# Antibody design against UPF0237 protein ENN33_10635

The target is UPF0237 protein ENN33_10635 from Ignavibacteria: MEKFPADDSTPASNELAEGRVIITSFGLNEPGIVAAITKSLSEAKCDIQDISQKLMEEFFTMIMIVDITNSPKDFKELQQELKEVAEKLNIKIYLQHEDVFRMMHRL

The starting antibody Fv, numbered sequentially along each chain: VH: EVKLDETGGGLVQPGRPMKLSCVASGFDFSRVSMNWVRQSPEKGLEWVAQILNRVYKYETYYSDSVKGRFTISRDDSKSSVYLQMNNLRAEDMGIYYCTSGRNPLQYWGQGTLVTVSA VL: DVVMTQTPLSLPVSLGDQASISCRSSQSHVDSNKYTPLHWYLQKPGQSPKLLIYKDPKRASGVPDRFSGSGSGTDFTLKISRVEAEDLGVYFCSQRLNNKTTFGGGTKLEIK

Predicted structure:
């Protein structure tokens, strides 16, 4: 099978990424957004290590640091579950491995 | 293709030191935690030490049987992990594997034999 | 430390048989709000261990579907629906808690 050079990294690079992720969510604020996100994480046995939330008028933003190392779910499964939560709530939720997040945001 | 290549094993007298090395390729070494696991006929597989990646500030963990005697270290610029073993004992004898991953231990090298004999 | 106990120590089979291997943890994997996933490794003769099942019951890449993991709490089982010659070797279960990894003692799958 032929792989594209840049997009289709080796399985080792993706599968070996560490178990801490950054979850960024934002959109129009509605009751129950935080509860829905944290419920999904709790059911996946994720360890929420930090939460920073800001409400500005009708807007909601939140950044979470979450360790998924001991979760029964892997990164892709959790990403799909939170995508479904985001669609239901009509908000944006992005998951990134912490080291990728730091590199993309020049931290 | 992931490769983990251990070197440095051999015969050593009790009480003496030995240093193992492992060179990794086929993945972004700086993103991955590394381990040493040993295997003997009497004890089977026994995790020895783990060193986390740069994001976790290279934190280290040791099994109680080696704490204080063994030191795990890494050099990301050389894609290498090391195990400094001091004051070796007969119970330290076995095949030492370099492994990658925090949990599970996803990739394993072929091992290097450590024999402790008077 | 968490002790992982495997049974049987040796499991003789004929090719095509179903095989079942047990792993028992001295600490519940779901109690005390501390979940820790279970992993299985296979060490074929003359080779190093390779990841077989991770975060039970997920199969690692390239592992055939005749391998299935199950269990929760303290009791876990690995089943092989139809044993093939390439499945022979020693199976180990494993977990990590409190920054320490422990392995089961191994179960050798061998021909009768």
């Amino acid at each position: 099978m032929e792989k594209f050079p840049a997009d289709d990294s080796t399985p080792a690079s993706n599968e070996l990424a560490e178990g801490r992720v950054i979850i960024t969510s934002f959109g129009l604020n509605e009751p129950g957004i935080v509860a829905a996100i944290t419920k999904s994480l709790s059911e996946a046995k994720c360890d929420i290590q930090d939460i920073s939330q800001k409400l500005m008028e009708e807007f909601f933003t939140m950044i979470m640091i979450v360790d998924i190392t001991n979760s029964p779910k892997d990164f892709k499964e959790l990403q799909q579950e939170l995508k479904e939560v985001a669609e239901k709530l009509n908000i944006k939720i992005y998951l990134q491995h912490e080291d990728v997040f730091r590199m993309m945001h020049r931290l | 293709e992931v490769k983990l290549d251990e070197t440095g094993g051999g015969l050593v007298q009790p009480g003496r030191p030995m240093k193992l090395s492992c060179v990794a390729s086929g993945f972004d070494f700086s993103r991955v935690s590394m381990n040493w696991v040993r295997q003997s006929p009497e004890k089977g597989l026994e995790w020895v030490a783990q060193i986390l990646n740069r994001v976790y500030k290279y934190e280290t963990y040791y099994s109680d049987s080696v704490k204080g005697r063994f030191t795990i270290s890494r050099d990301d610029s050389k894609s290498s992990v090391y195990l400094q073993m001091n004051n070796l004992r007969a119970e330290d004898m076995g095949i030492y594997y370099c492994t990658s991953g925090r949990n599970p231990l996803q990739y394993w090298g072929q091992g290097t034999l450590v024999t402790v004999s008077a | 430390d968490v002790v992982m106990t495997q049974t049987p120590l040796s499991l003789p089979v004929s090719l095509g048989d179903q095989a079942s291997i047990s792993c028992r943890s001295s600490q519940s994997h779901v109690d005390s709000n501390k979940y820790t996933p279970l992993h299985w490794y296979l060490q074929k003769p003359g080779q190093s261990p390779k990841l077989l099942i991770y975060k039970d019951p997920k199969r690692a890449s390239g592992v055939p579907d005749r391998f299935s993991g199950s269990g929760s709490g303290t009791d876990f089982t690995l089943k092989i629906s139809r044993v093939e010659a390439e499945d022979l070797g020693v199976y180990f279960c494993s977990q990590r808690l409190n920054n320490k990894t422990t392995f089961g003692g191994g179960t050798k799958l061998e021909i009768k």

All structures and binding changes here are computational predictions, not measurements.

## The heavy loops and CDR-L3

Problem: How do heavy R31S and heavy K57D together affect the starting design?

Solution: The modelled interaction gets weaker, so the start remains the working design. Heavy R31, in CDR-H1, forms a salt bridge with target D99, which serine cannot do, while heavy K57, in CDR-H2, has no steady contact. Losing that bridge is a plausible cause, but the variant cannot be placed reliably and neither substitution is tested alone.

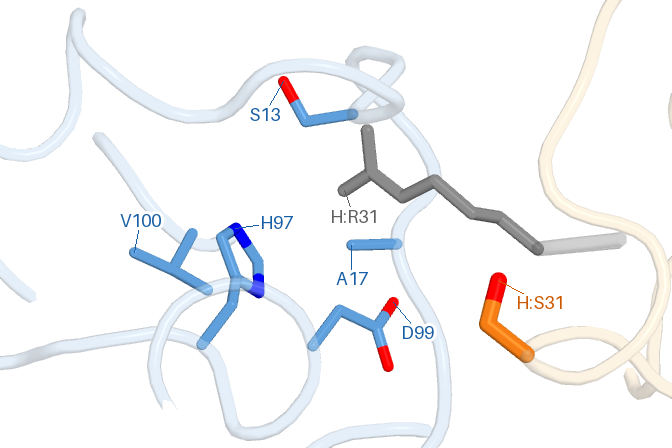
Heavy R31S near target H97, D99 and V100, with the old side chain gray, the new one orange and target residues blue. These views use one predicted model apiece and draw its polar contacts as dashes; the discussion ignores those that don't recur across predictions.

Problem: What does light L97H do in CDR-L3?

Solution: Predicted binding is about the same, and the variant is set aside. Neither leucine nor histidine reaches the target consistently. Heavy Q106 gains contacts with target E15 and L16, without evident benefit.

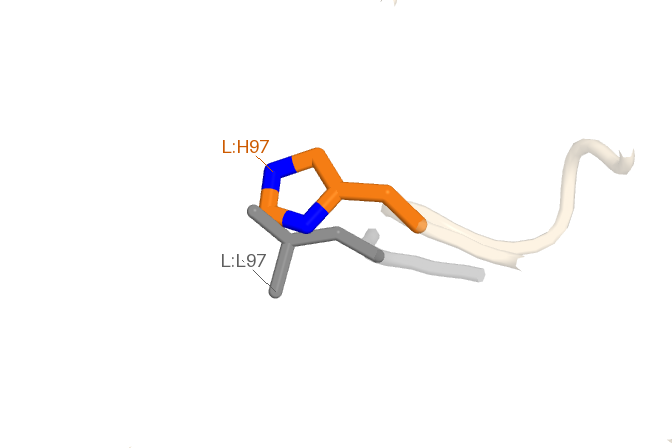
Light L97H, with no target residue close enough to draw.

Problem: What follows from heavy N103A in CDR-H3?

Solution: The variant performs about equally in silico and is not kept. Asparagine hydrogen-bonds to target N70, whereas alanine only grazes target T69. An exposed hydrogen bond may gain little over bonding to water.

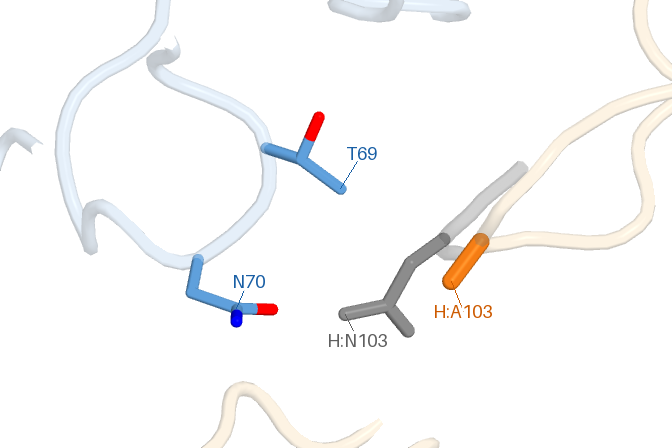
Heavy N103A beside target T69 and N70.

## The light loops and the base of CDR-H3

Problem: How does light K58F fare in CDR-L2?

Solution: It is expected to hurt binding and is dropped. Lysine hydrogen-bonds to the backbone of target P72 and forms a salt bridge with target E77. Phenylalanine's side chain can do neither, which probably explains the loss, although the variant's pose is uncertain.

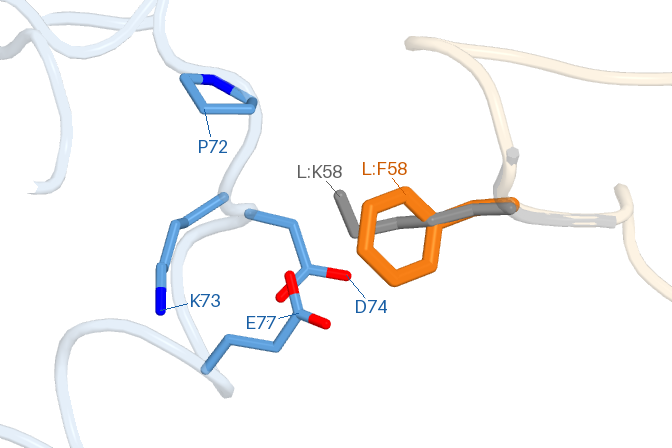
Light K58F, laid onto the earlier pose, near target P72, K73, D74 and E77.

Problem: What happens when heavy G101S accompanies light P37Y?

Solution: The pair is predicted to destabilize the complex, so neither stays. Light P37, in CDR-L1, rests against target N70, while heavy G101, in CDR-H3, has no regular partner. Tyrosine might crowd the site, or serine might restrict its loop, but no dependable pose emerges and the two effects cannot be separated.

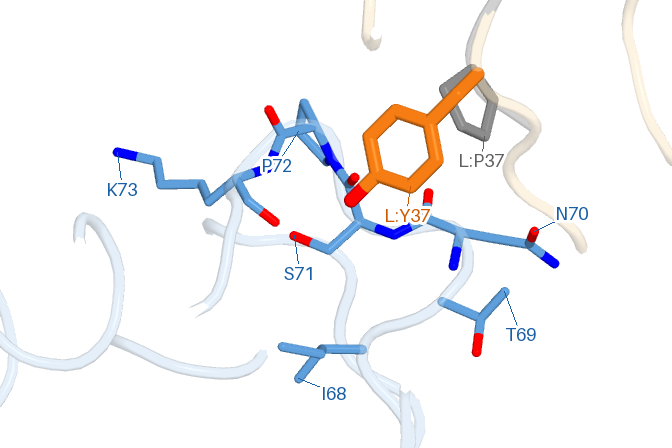
Light P37Y, laid onto the earlier pose, beside target residues I68 to K73.

Problem: What is the effect of light R96Y in CDR-L3?

Solution: The modelled interaction gets stronger, and this becomes the working design. Arginine just brushes target N70; tyrosine brushes both T69 and N70. Heavy N103 also gains a hydrogen bond to the target T69 backbone. With so little direct contact, the neutral ring may act by settling the neighbouring CDR-H3.

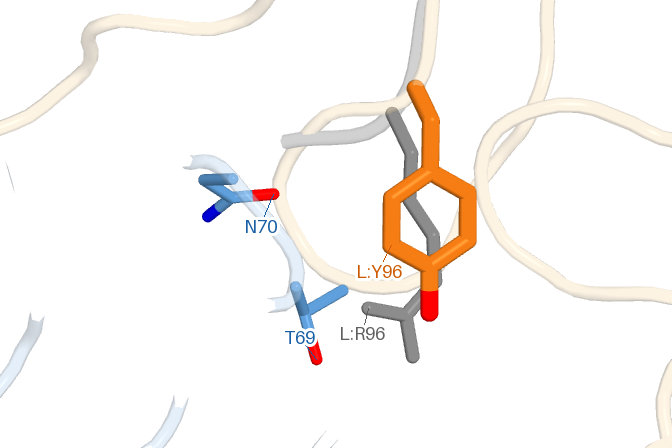
Light R96Y near target T69 and N70.

## CDR-H2, CDR-L1 and CDR-H3

Problem: How does heavy Y56Q in CDR-H2 compare with the working design?

Solution: Predicted binding hardly moves, and tyrosine stays. Its ring lies against target R20 and its hydroxyl can account for a hydrogen bond to target D67, while glutamine instead meets target G19. Heavy V55 loses contact with target R20, but heavy R102 gains a hydrogen bond to target E18 and light Y96 closes on target T69, perhaps compensating.

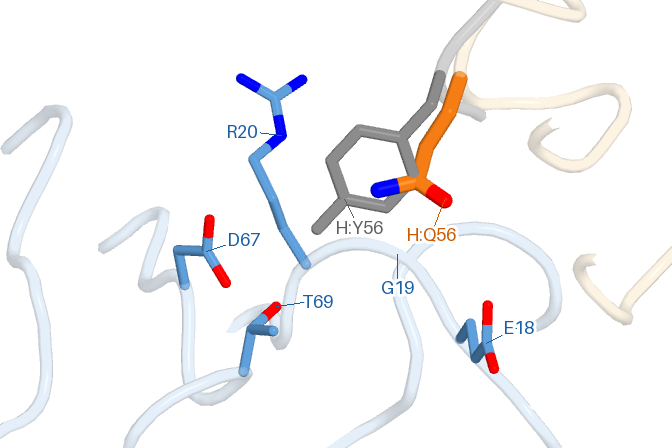
Heavy Y56Q among target E18, G19, R20, D67 and T69.

Problem: What comes of combining heavy S100N and light Y35P?

Solution: This variant underperforms in silico and is discarded. Light Y35 lies against target K45 and P72, contacts that proline gives up. Heavy position 100 only skims target L16 with either residue. The pose shifts, light K34 and P37 pick up the vacated partners, and heavy N103 loses its bond to target N70. Removing the ring is the likelier cause, though it is not isolated.

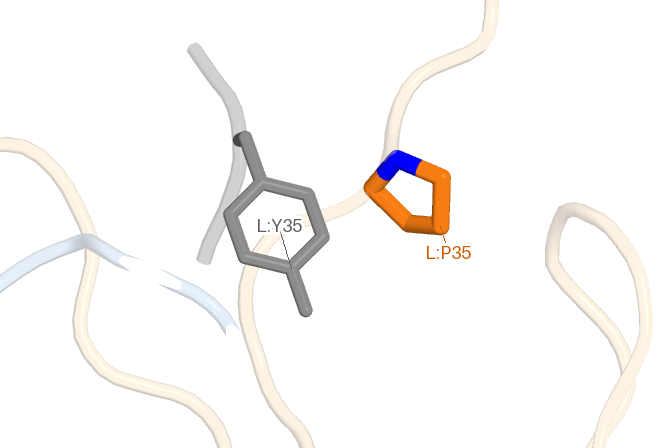
Light Y35P, with the old binder laid onto the new pose and no target residue close enough to draw.

Problem: What does light P37L do in CDR-L1?

Solution: It gives a better predicted binder and is carried forward. Proline meets only target N70, whereas leucine spreads across N70, S71 and P72. The longer nonpolar side chain apparently covers this loop well enough to outweigh lost contacts between heavy Q106 and target E15, and between light K58 and target E77.

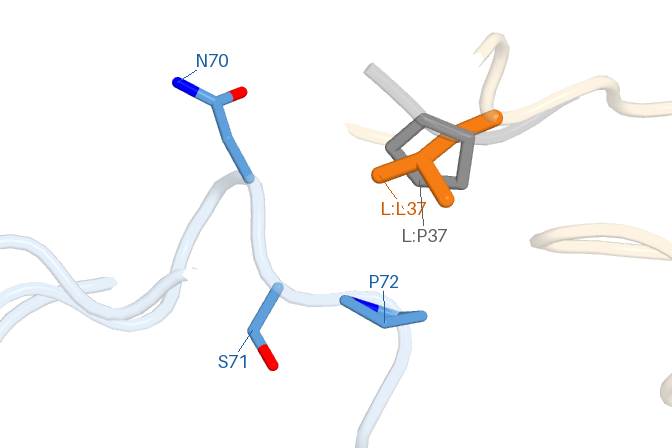
Light P37L against target N70, S71 and P72.

Problem: How does heavy N53S in CDR-H2 turn out?

Solution: The modelled interaction is essentially unchanged, so asparagine remains. Serine sits more closely against target E18, which asparagine only grazes, but adds no hydrogen bond.

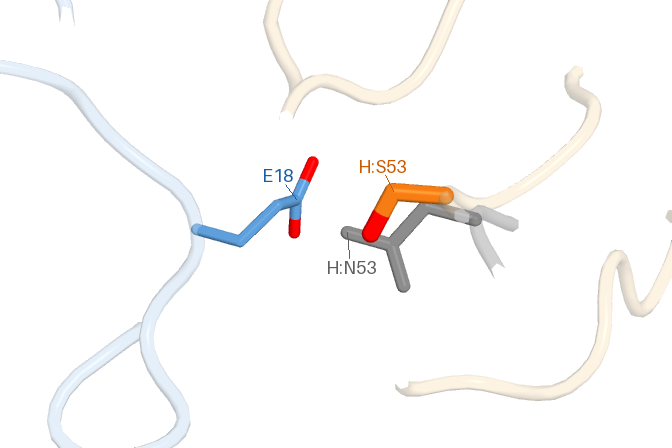
Heavy N53S beside target E18.

Problem: What do heavy V55I and heavy S100T do together?

Solution: They are predicted to stabilize the complex, and both enter the working design. In CDR-H2, isoleucine keeps valine's contacts with target R20 and D99 and adds E98. In CDR-H3, threonine rests on target L16, where serine has no steady contact. Each adds one carbon, plausibly filling a small gap, but their individual shares are unknown.

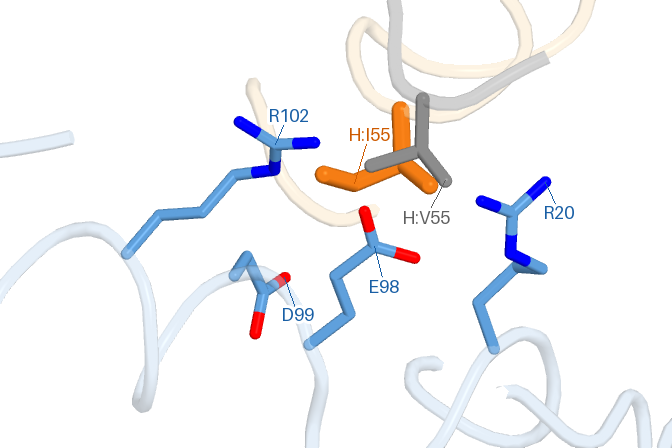
Heavy V55I near target R20, E98, D99 and R102.

## The heavy loops and CDR-L1

Problem: What is the result of heavy Y56R with heavy P104G?

Solution: The modelled interaction gets much weaker, and both are rejected. Heavy Y56 lies against target R20 and hydrogen-bonds to its backbone and to target D67 and T69; arginine only skims target E18, G19 and D67. Heavy position 104 makes no steady contact either way, yet neighbouring N103 loses both its hydrogen bonds. New contacts with target A12 and E18 do not compensate. Since glutamine was tolerated at 56, losing the ring may not be the whole explanation: repulsion from target R20 or a looser CDR-H3 could contribute.

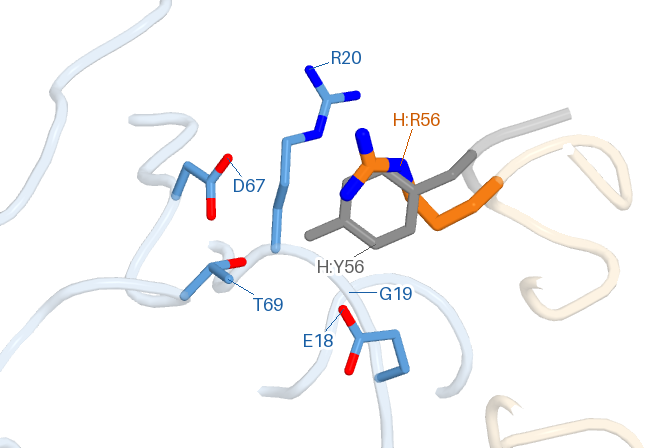
Heavy Y56R among target E18, G19, R20, D67 and T69.

Problem: What does heavy Y107V change in CDR-H3?

Solution: Predicted binding stays roughly level, and the working design stands. Tyrosine leans on target L16, which the smaller valine scarcely reaches. A new hydrogen bond from light Y35 to the target N70 backbone may offset this.

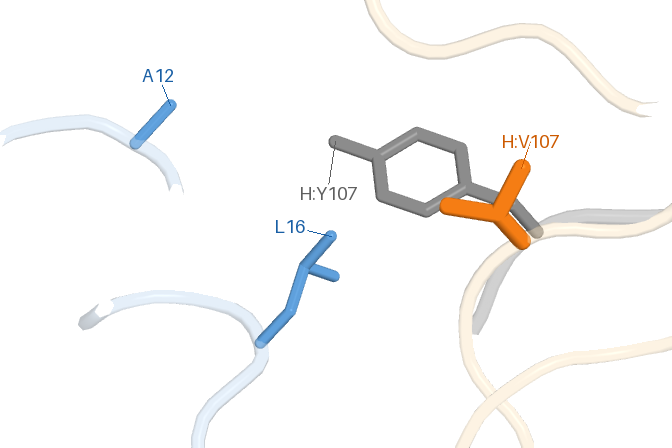
Heavy Y107V near target A12 and L16.

Problem: How does heavy R102I fare in CDR-H3?

Solution: It is expected neither to help nor to hurt, and is not adopted. Arginine now simply rests on target T69, without the salt bridge to target D67 it had at the start. Isoleucine touches target T69 and E18, suggesting that packing here does not require a charge.

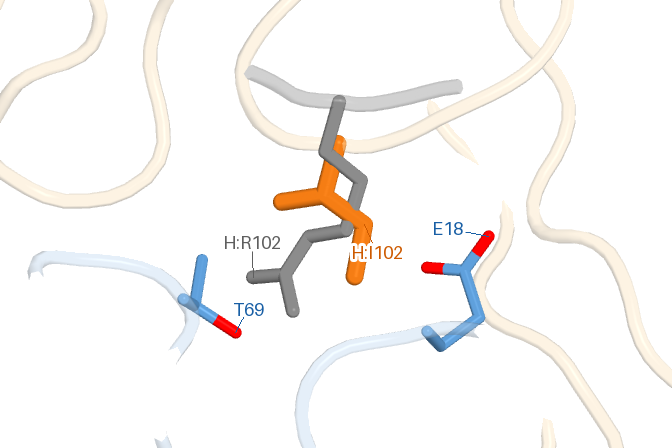
Heavy R102I beside target E18 and T69.

Problem: What happens with heavy P104K and heavy Q106R, both in CDR-H3?

Solution: The variant is a poorer predicted binder and is left behind. Arginine turns glutamine's hydrogen bond with target E15 into a salt bridge, and lysine grazes E15 where proline had no steady contact. Light K55 also gains a bridge to target D74. However, heavy I55, Y56 and N103 lose contacts with target R20, D67 and N70, respectively. Replacing proline may disturb the loop, though neither substitution is isolated.

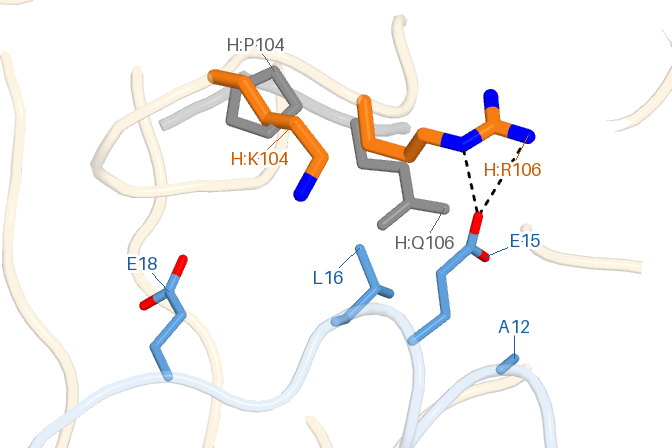
Heavy Q106R and P104K near target A12, E15, L16 and E18.

Problem: What does light L37P do in CDR-L1?

Solution: This reversal underperforms in silico, so leucine is retained. Proline keeps the contact with target N70 but loses P72, and light K55 loses its hydrogen bond to the target T69 backbone. That supports the inference that leucine's reach matters.

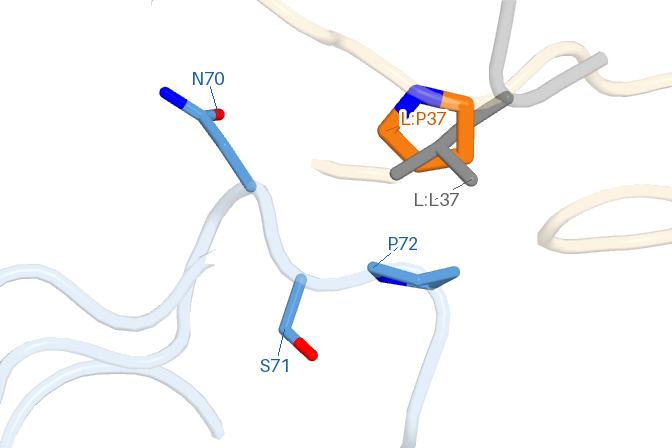
Light L37P beside target N70, S71 and P72.

Problem: What is the effect of heavy G26K in CDR-H1?

Solution: The modelled interaction is much as before, and glycine stays. Neither residue holds a target contact, so the added charge appears to have no partner.

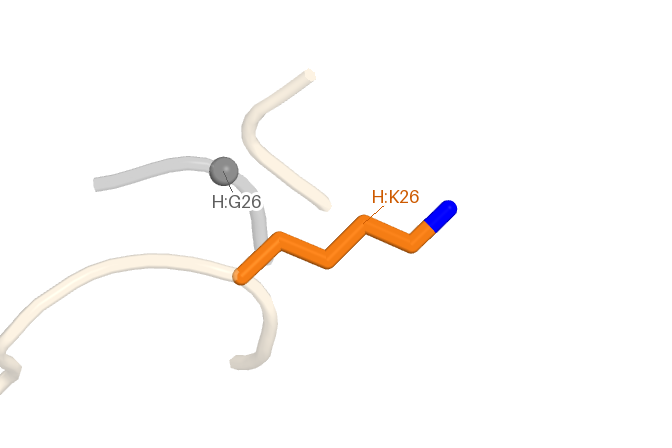
Heavy G26K, with no target residue close enough to draw.

## The whole interface

The best design carries heavy V55I and S100T with light P37L and R96Y. It is a far better predicted binder than the start, with moderate confidence in the interface.

Its sequence: VH: EVKLDETGGGLVQPGRPMKLSCVASGFDFSRVSMNWVRQSPEKGLEWVAQILNRIYKYETYYSDSVKGRFTISRDDSKSSVYLQMNNLRAEDMGIYYCTTGRNPLQYWGQGTLVTVSA VL: DVVMTQTPLSLPVSLGDQASISCRSSQSHVDSNKYTLLHWYLQKPGQSPKLLIYKDPKRASGVPDRFSGSGSGTDFTLKISRVEAEDLGVYFCSQYLNNKTTFGGGTKLEIK

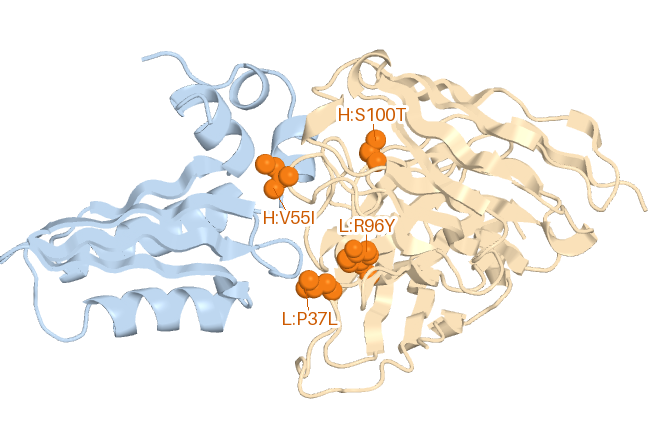
The final complex, with the target pale blue, the binder pale orange and side chains that differ from the start as orange spheres.

Along the target loop from T69 to P72, the predictions favor leucine at light 37, the best-supported choice, and tyrosine at light 96. They also favor lysine at light 58, facing target E77. Light K55 bonds to this loop's backbone but is never varied.

Elsewhere, the evidence comes from paired substitutions. It favors slightly larger, branched side chains at heavy 55 and 100, against target R20, E98 and D99 and against L16, respectively. It also supports keeping heavy R31 opposite target D99 and the light Y35 ring on target P72. Heavy Y56 makes a network of hydrogen bonds, although glutamine is tolerated, and heavy 102, 103 and 107 each accept a smaller nonpolar residue.

The predictions argue against phenylalanine at light 58 and proline at light 37. Less certainly, they disfavor tyrosine at light 37, arginine at heavy 56 and replacing heavy P104. Overall, they favor modest gains in packing that preserve existing charge pairs over new salt bridges gained at the cost of other contacts.